# Design review: a minibinder against a CARD domain-containing protein

The target was a CARD domain-containing protein from Protacanthopterygii, possibly a single domain of it: IHHLLGQKNNRVEFVDRHRSALIQTVTMVMPIADDLLQRGMMQGEKYAIIHAARTSQDQMRELYKILNNGEVKSAFYKILQDKERFLVQDLGGSIHTGARAHTHTPSNAE

The starting design was an 80-residue minibinder: SLSEEELERLEEEQMRKDQIEYERIKAIARQKAAAGATEAEMDRLRDKLVAEVIARGFSEQLANSVRNFFKLFAMLYYNQ

This is the structural model for those sequences.
Amino acid sequence: IHHLLGQKNNRVEFVDRHRSALIQTVTMVMPIADDLLQRGMMQGEKYAIIHAARTSQDQMRELYKILNNGEVKSAFYKILQDKERFLVQDLGGSIHTGARAHTHTPSNAE
Amino acid sequence: SLSEEELERLEEEQMRKDQIEYERIKAIARQKAAAGATEAEMDRLRDKLVAEVIARGFSEQLANSVRNFFKLFAMLYYNQ
Repeated sequence: IHHLLGQKNNRVEFVDRHRSALIQTVTMVMPIADDLLQRGMMQGEKYAIIHAARTSQDQMRELYKILNNGEVKSAFYKILQDKERFLVQDLGGSIHTGARAHTHTPSNAE
Repeated sequence: SLSEEELERLEEEQMRKDQIEYERIKAIARQKAAAGATEAEMDRLRDKLVAEVIARGFSEQLANSVRNFFKLFAMLYYNQ
């Protein structure tokens, strides 16, 4: 049970941690929304709102509003692995742009 | 026609070629930024590389991934 919760928590953490980067970088939002709709995880009213948004950033902001529990966030992560493989690799694989681009010291909080 | 095993091998080879091309493009971007390229120069580099990816017959998904990489890189490198 804890092992399965740990895998879901890692996916949920990825989705929460990278919200800003994903909003700014994902341009093909509707294929992701299509998959969520097909999985029964998005209402048609929300799909229409996402479709009508003027920019991919606003589409992603609207999409994030339906990521309201761990199961939906985990599904979103899996859809990203399928449709945005390289982006997921870069965000999850400690992307480095140069030696001094960012320095992050994690807190000792759990 | 090809067997299921042969189709899987061809798909794996294409994914390997895509991965190599993606890594090459990332290295080019890093090198240009380290040499002092402005964001405008990086935008032009992005457009050139995307056009080359399309011209060489790579998938739309790879071309889109290159565009997404340049957005992510700018956020991380230029603190956007």

The site was mostly helical and joined two stretches of the target, Ala21 to Met28 and Asp82 to Ala101. Binder helix 1 lay against target Arg85, Phe86, Gln89 and Asp90, while binder helix 3 spanned both stretches. All structures and outcomes here were predictions, with no laboratory measurement behind them. Each variant was made from the running best, initially the starting design, and compared with it.

## 1. p.Lys26Phe/p.Phe73Arg

The predicted effect of p.Lys26Phe/p.Phe73Arg was strongly negative, and no reliable complex emerged. Binder Lys26 had formed a salt bridge with target Asp90, whereas binder Phe73 had no steady contact. Losing the charge pair was a plausible cause, though neither mutation was tested alone.

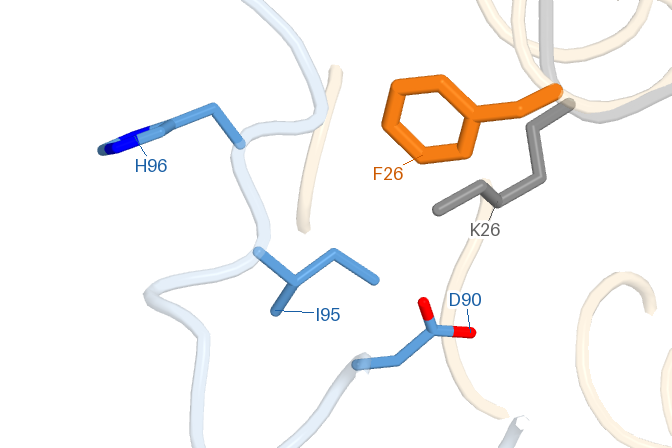
The p.Lys26Phe mutation laid onto the earlier pose near target Asp90, Ile95 and His96, with the old side chain gray, the new one orange and target residues blue. In every panel, a dashed line is a polar contact in that particular model; the text follows the consensus of the predictions, so the two can differ.

## 2. p.Lys71Arg/p.Tyr77Met

For p.Lys71Arg/p.Tyr77Met, the predicted effect was neutral, and neither mutation was kept. Binder Arg71 retained lysine's packing against target Thr25, hydrogen-bonded to its backbone and reached target Gln24. Binder Met77 found target Thr97, where tyrosine had lacked a steady partner, while binder Asn64 lost its hydrogen bond to target Thr27.

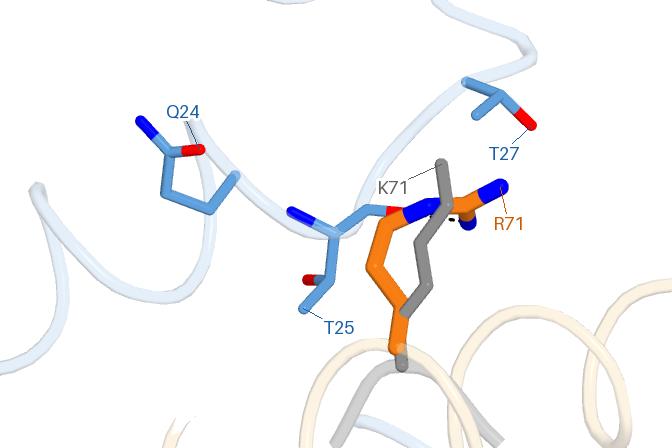
The p.Lys71Arg mutation beside target Gln24, Thr25 and Thr27.

## 3. p.Tyr22Asn/p.Met75Tyr

Combining p.Tyr22Asn/p.Met75Tyr had a negative predicted effect. Binder Asn22 still met target Phe86 but gave up tyrosine's packing and hydrogen bond with target Asp90. Binder Tyr75 kept methionine's contacts and added target Ser20, while binder Gln19 and Asn64 lost hydrogen bonds to target Arg85 and Thr27, respectively. Asparagine may have been too small to replace the ring.

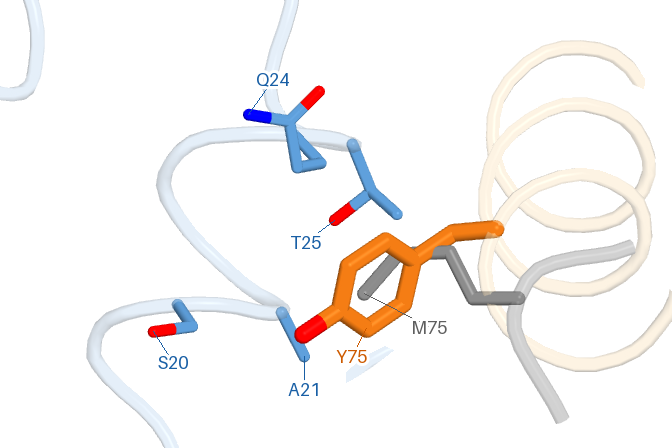
The p.Met75Tyr mutation with target Ser20, Ala21, Gln24 and Thr25.

## 4. p.Gln19Asn/p.Arg30Leu/p.Phe73Leu

The variant p.Gln19Asn/p.Arg30Leu/p.Phe73Leu was neutral in predicted effect and was not retained. The shorter binder Asn19 kept a hydrogen bond to target Arg85 but lost the one to Gln89. As the pose shifted, binder Glu23 bonded to target Gln89 instead, perhaps compensating. Neither new leucine steadily touched the target.

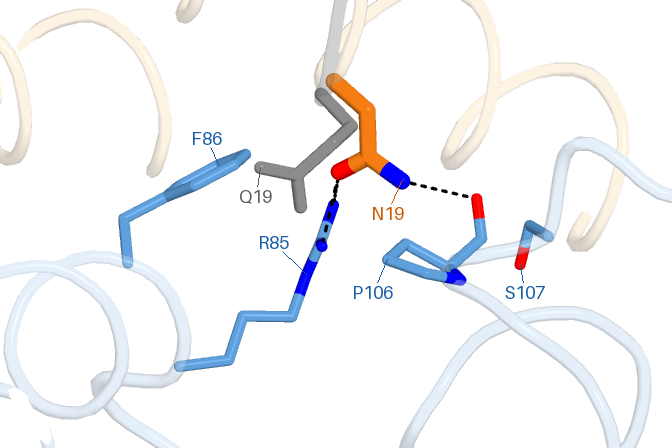
The p.Gln19Asn mutation near target Arg85 and Phe86, with the old binder laid onto the new pose.

## 5. p.Lys71His/p.Met75Gln

A negative predicted effect followed from p.Lys71His/p.Met75Gln. Binder Lys71 had rested against target Thr25, and binder Met75 against target Ala21 and Gln24; both replacements merely grazed Gln24. Binder Leu72 also lost target Leu91. This edge of the site seemed to suit long side chains with ample nonpolar surface.

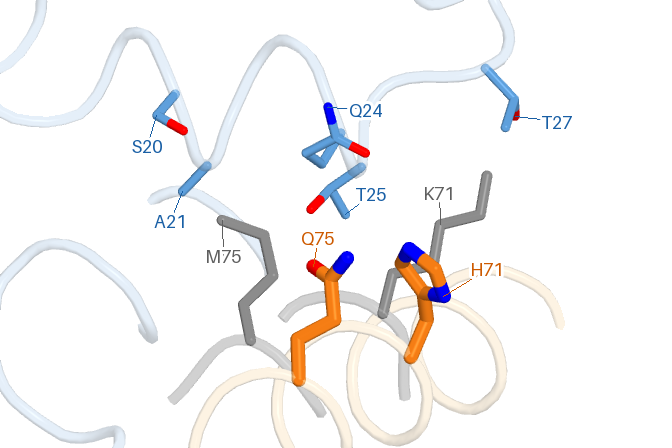
The p.Lys71His/p.Met75Gln mutations near target Ala21, Gln24 and Thr25.

## 6. p.Asn64His/p.Leu72Phe/p.Phe73Thr

With p.Asn64His/p.Leu72Phe/p.Phe73Thr, the predicted effect was strongly negative. Binder Leu72 had packed against target Leu91 and Ile95, but phenylalanine lay against target Thr25 in a shifted pose. Binder His64 kept the hydrogen bond to target Glu84, and binder Thr73 made no steady contact. The ring may have fitted the hydrophobic patch poorly, although its role was not isolated.

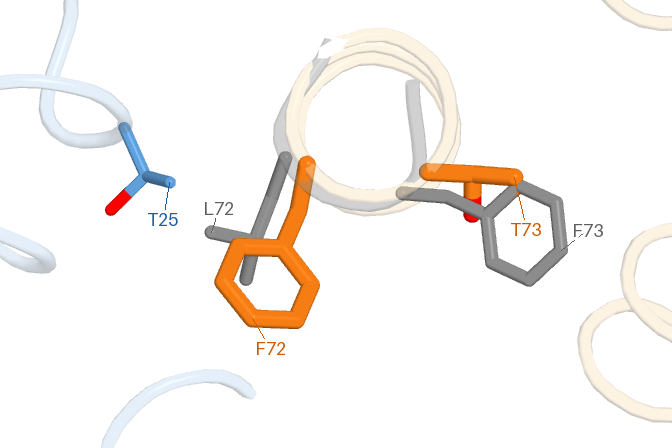
The p.Leu72Phe/p.Phe73Thr mutations and target Thr25, with the old binder laid onto the new pose.

## 7. p.Tyr22Phe/p.Asn64Tyr/p.Leu76Ile

Together, p.Tyr22Phe/p.Asn64Tyr/p.Leu76Ile produced a negative predicted effect. Binder Phe22 preserved the ring's packing but could not hydrogen-bond to target Asp90. Binder Tyr64 kept bonds to target Thr27 and Glu84 and added packing with Met28 and Glu84, while binder Ile76 stayed on target Ile95. With hydrogen bonds also gained elsewhere, the contacts did not readily explain the decline.

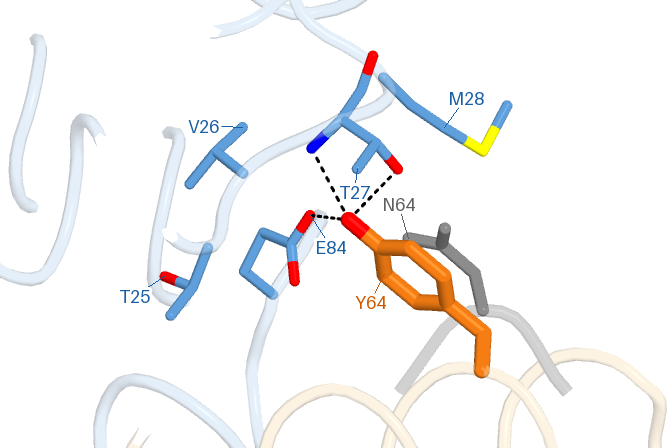
The p.Asn64Tyr mutation among target Thr27, Met28 and Glu84.

## 8. p.Gln19Tyr/p.Tyr22Val/p.Asn68His

The predicted effect of p.Gln19Tyr/p.Tyr22Val/p.Asn68His was severely negative, and the binder could not be placed with confidence. The original residues had all formed hydrogen bonds: Gln19 to target Arg85 and Gln89, Tyr22 to target Asp90, and Asn68 to target Glu84. Disturbing both contact helices at once may have been too much.

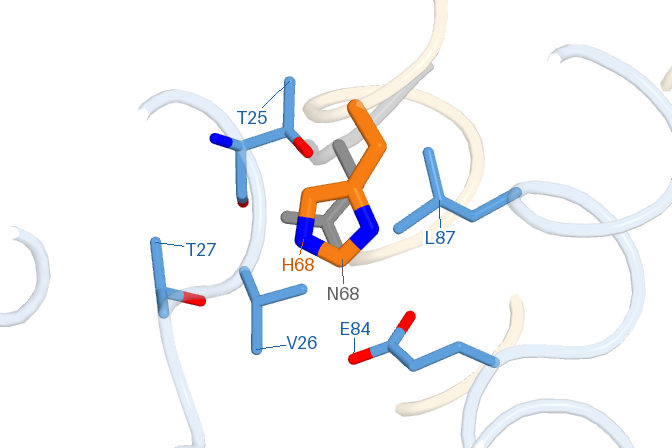
The p.Asn68His mutation with target Thr25, Glu84 and Leu87.

## 9. p.Arg30Lys/p.Leu76Phe

Introducing p.Arg30Lys/p.Leu76Phe had a neutral predicted effect, leaving the running best unchanged. Binder Lys30 lacked arginine's faint contact with target Ile95, and binder Phe76 packed against Ile95 as leucine had. Position 76 apparently had room for a larger hydrophobic group.

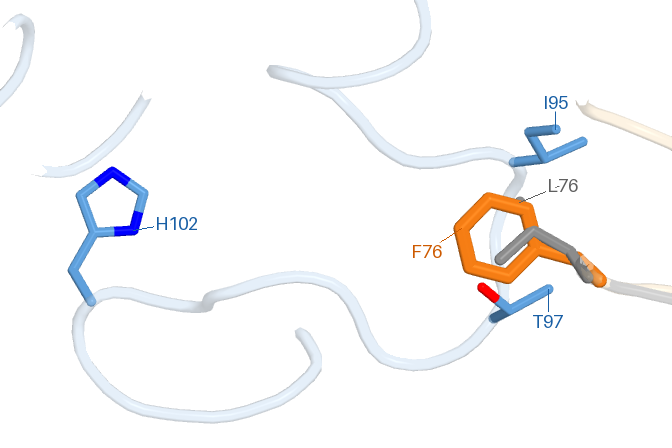
The p.Leu76Phe mutation near target Ile95, Thr97 and His102.

## 10. p.Gln61Ala/p.Ser65Val/p.Asn79Phe

For p.Gln61Ala/p.Ser65Val/p.Asn79Phe, the predicted effect was strongly negative, with no dependable binding pose. Binder Gln61 had hydrogen-bonded to the backbone of target Lys83, binder Ser65 had sat against target Phe86, and binder loop residue Asn79 had no steady contact. Alanine's side chain could not supply that bond, and branched valine may have crowded the target ring.

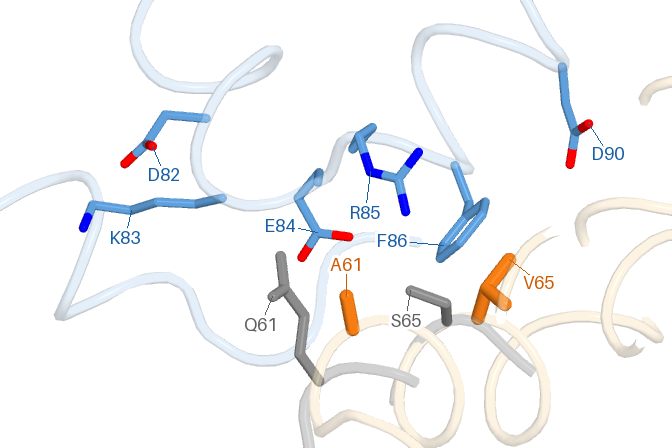
The p.Gln61Ala/p.Ser65Val mutations laid onto the earlier pose near target Lys83 and Phe86.

## 11. p.Lys26Asp/p.Leu72His

A large negative predicted effect came from p.Lys26Asp/p.Leu72His, and the binder's placement became uncertain. Binder Asp26 replaced the salt-bridge partner of target Asp90 with a like charge. Binder His72 put a polar ring where leucine had met target Leu91 and Ile95. Either mismatch could have been responsible.

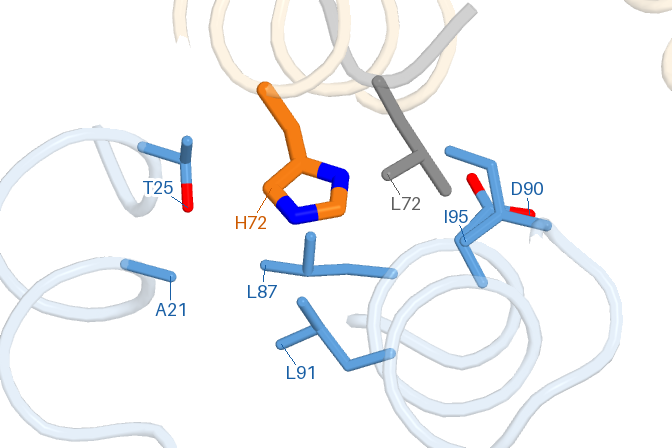
The p.Leu72His mutation with target Thr25, Leu87, Leu91 and Ile95.

## 12. p.Ser65Thr/p.Asn68Asp

The pair p.Ser65Thr/p.Asn68Asp had a strongly negative predicted effect and yielded no trustworthy complex. Binder Asn68 had hydrogen-bonded to target Glu84, which aspartate would be expected to repel. Binder Thr65 added a methyl branch where serine had touched target Phe86, so crowding was another possibility.

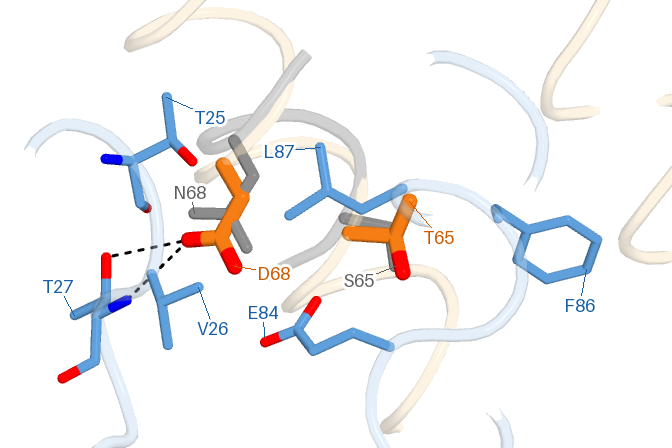
The p.Ser65Thr/p.Asn68Asp mutations near target Thr25, Glu84 and Phe86.

## 13. p.Arg30Phe/p.Asn68Gln

With p.Arg30Phe/p.Asn68Gln, the predicted effect was positive, and this variant became the running best. Binder Gln68, one methylene longer than asparagine, kept the bond to target Glu84 while also packing against target Thr25 and hydrogen-bonding to its backbone. Binder Lys71 gained packing with target Gln24, and binder Phe30 had no steady contact. Bridging the two target stretches was a plausible benefit, but the mutations were not tested separately.

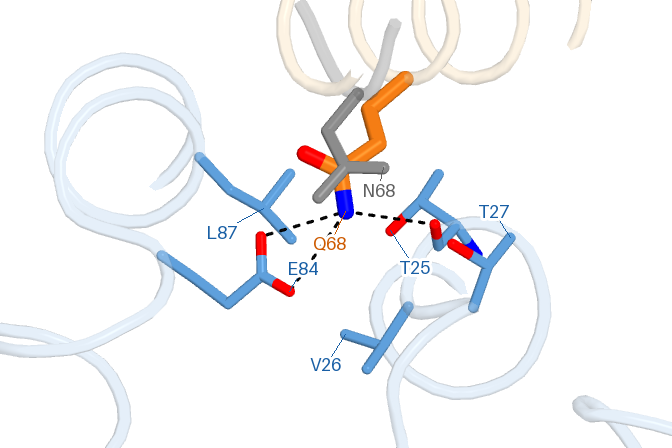
The p.Asn68Gln mutation with target Thr25, Glu84 and Leu87.

## 14. p.Met15Phe/p.Ser65Met/p.Gln68Phe

Against the new running best, p.Met15Phe/p.Ser65Met/p.Gln68Phe had a sharply negative predicted effect, leaving no reliable pose. Binder Phe68 could not reproduce glutamine's hydrogen bonds to target Thr25 and Glu84. Bulk also increased at binder positions 15 and 65, which had adjoined target Arg85 and Phe86, respectively. Lost bonds and crowding may both have contributed.

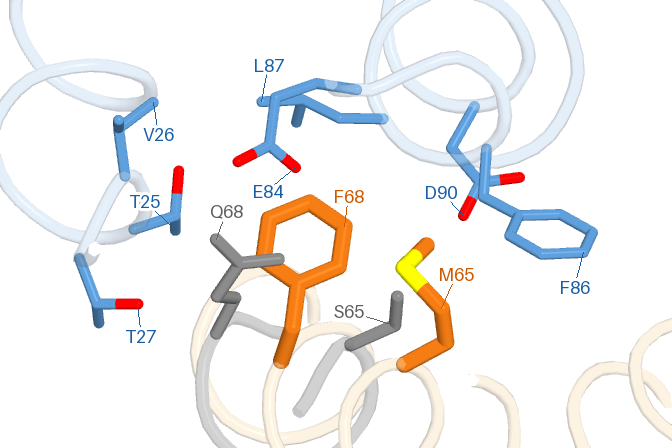
The p.Ser65Met/p.Gln68Phe mutations near target Thr25, Glu84 and Phe86.

## 15. p.Asp18Glu/p.Tyr22Phe/p.Ser65Gly

The predicted effect of p.Asp18Glu/p.Tyr22Phe/p.Ser65Gly was positive, and all three mutations entered the running best. Binder Glu18 and Gly65 only brushed target Phe86, against which their predecessors had packed, and binder Gln19 lost that contact. Binder Phe22 stayed against target Phe86 and Asp90 without tyrosine's hydrogen bond.

Elsewhere, binder Lys26 gained a hydrogen bond to target Ser94, and binder Phe30 and Gln61 gained packing with target Gly98 and Lys83, respectively. Glycine may have let the helices settle closer. Because p.Tyr22Phe had also appeared in the unfavorable variant 7, its own value remained unclear.

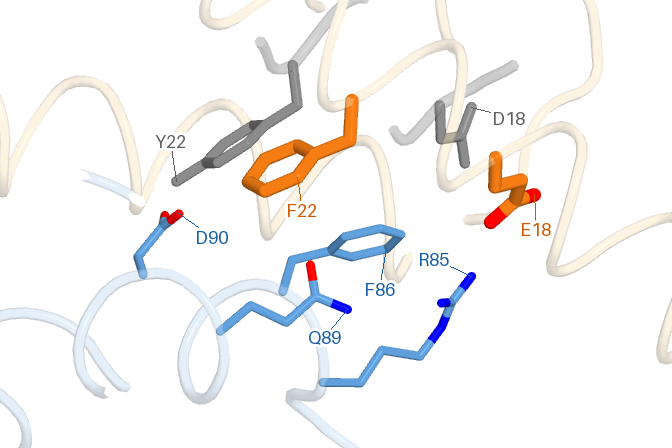
The p.Asp18Glu/p.Tyr22Phe mutations beside target Arg85, Phe86, Gln89 and Asp90.

## 16. p.Lys26Met/p.Phe30Asn

Introducing p.Lys26Met/p.Phe30Asn gave a negative predicted effect. Binder Met26 only skimmed target Asp90 and Ser94, without lysine's salt bridge or hydrogen bond. Binder Asn30 traded the ring's packing against target Gly98 and Ala99 for a faint touch on His96. New packing by binder Phe69 and Leu76 apparently did not offset these losses.

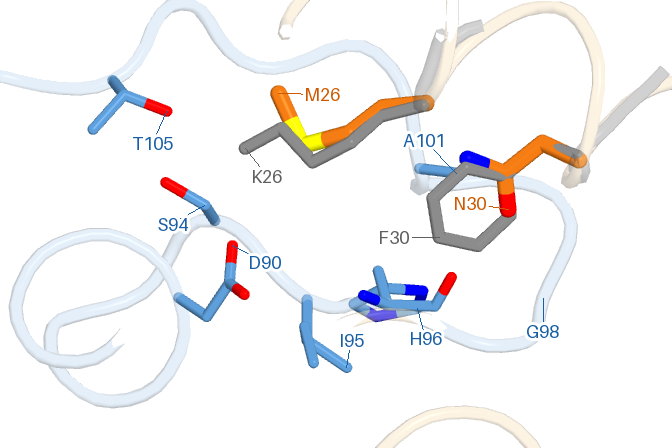
The p.Lys26Met/p.Phe30Asn mutations near target Asp90, Ser94, His96 and Gly98.

## The final design and what the predictions favored

The best design was variant 15, carrying p.Asp18Glu/p.Tyr22Phe/p.Arg30Phe/p.Ser65Gly/p.Asn68Gln: SLSEEELERLEEEQMRKEQIEFERIKAIAFQKAAAGATEAEMDRLRDKLVAEVIARGFSEQLANGVRQFFKLFAMLYYNQ

Relative to the start, the combined predicted effect was strongly positive, and the interface was modelled with confidence.

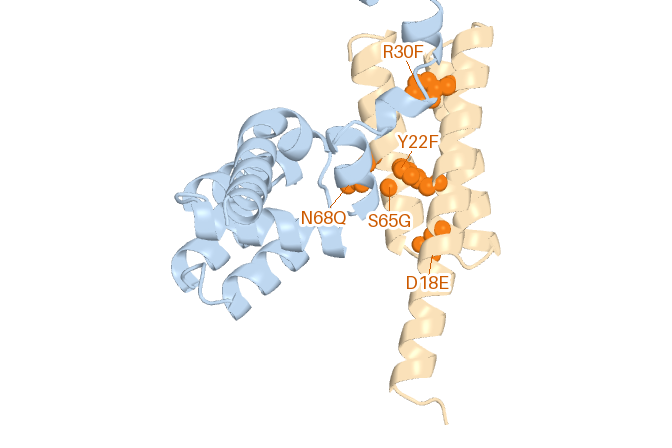
The whole final complex, with the target pale blue, the binder pale orange and side chains that differ from the start as orange spheres.

On binder helix 1, the predictions favored lysine at 26 for target Asp90 and Ser94, and an aromatic ring at 22 against target Phe86 and Asp90. Binder Met15 and Gln19 engaged target Arg85, with Gln19 also reaching target Gln89, and binder Phe30 covered target Gly98 and Ala99.

On binder helix 3, they favored glutamine at 68 to link target Thr25 and Glu84, a very small residue at 65, and leucine at 72 against target Leu91. Binder Gln61 and Lys71 hydrogen-bonded to the target backbone. Hydrophobic packing came from binder Leu62 on target Phe86 and from binder Phe69 and Leu76 on target Ile95.

Every variant combined mutations, so these preferences remained inferences. The predictions disfavored designs that removed the positive charge at binder position 26 or the ring at 22, enlarged 65 beyond serine, put an acid or a ring at 68, or replaced Leu72 with a ring.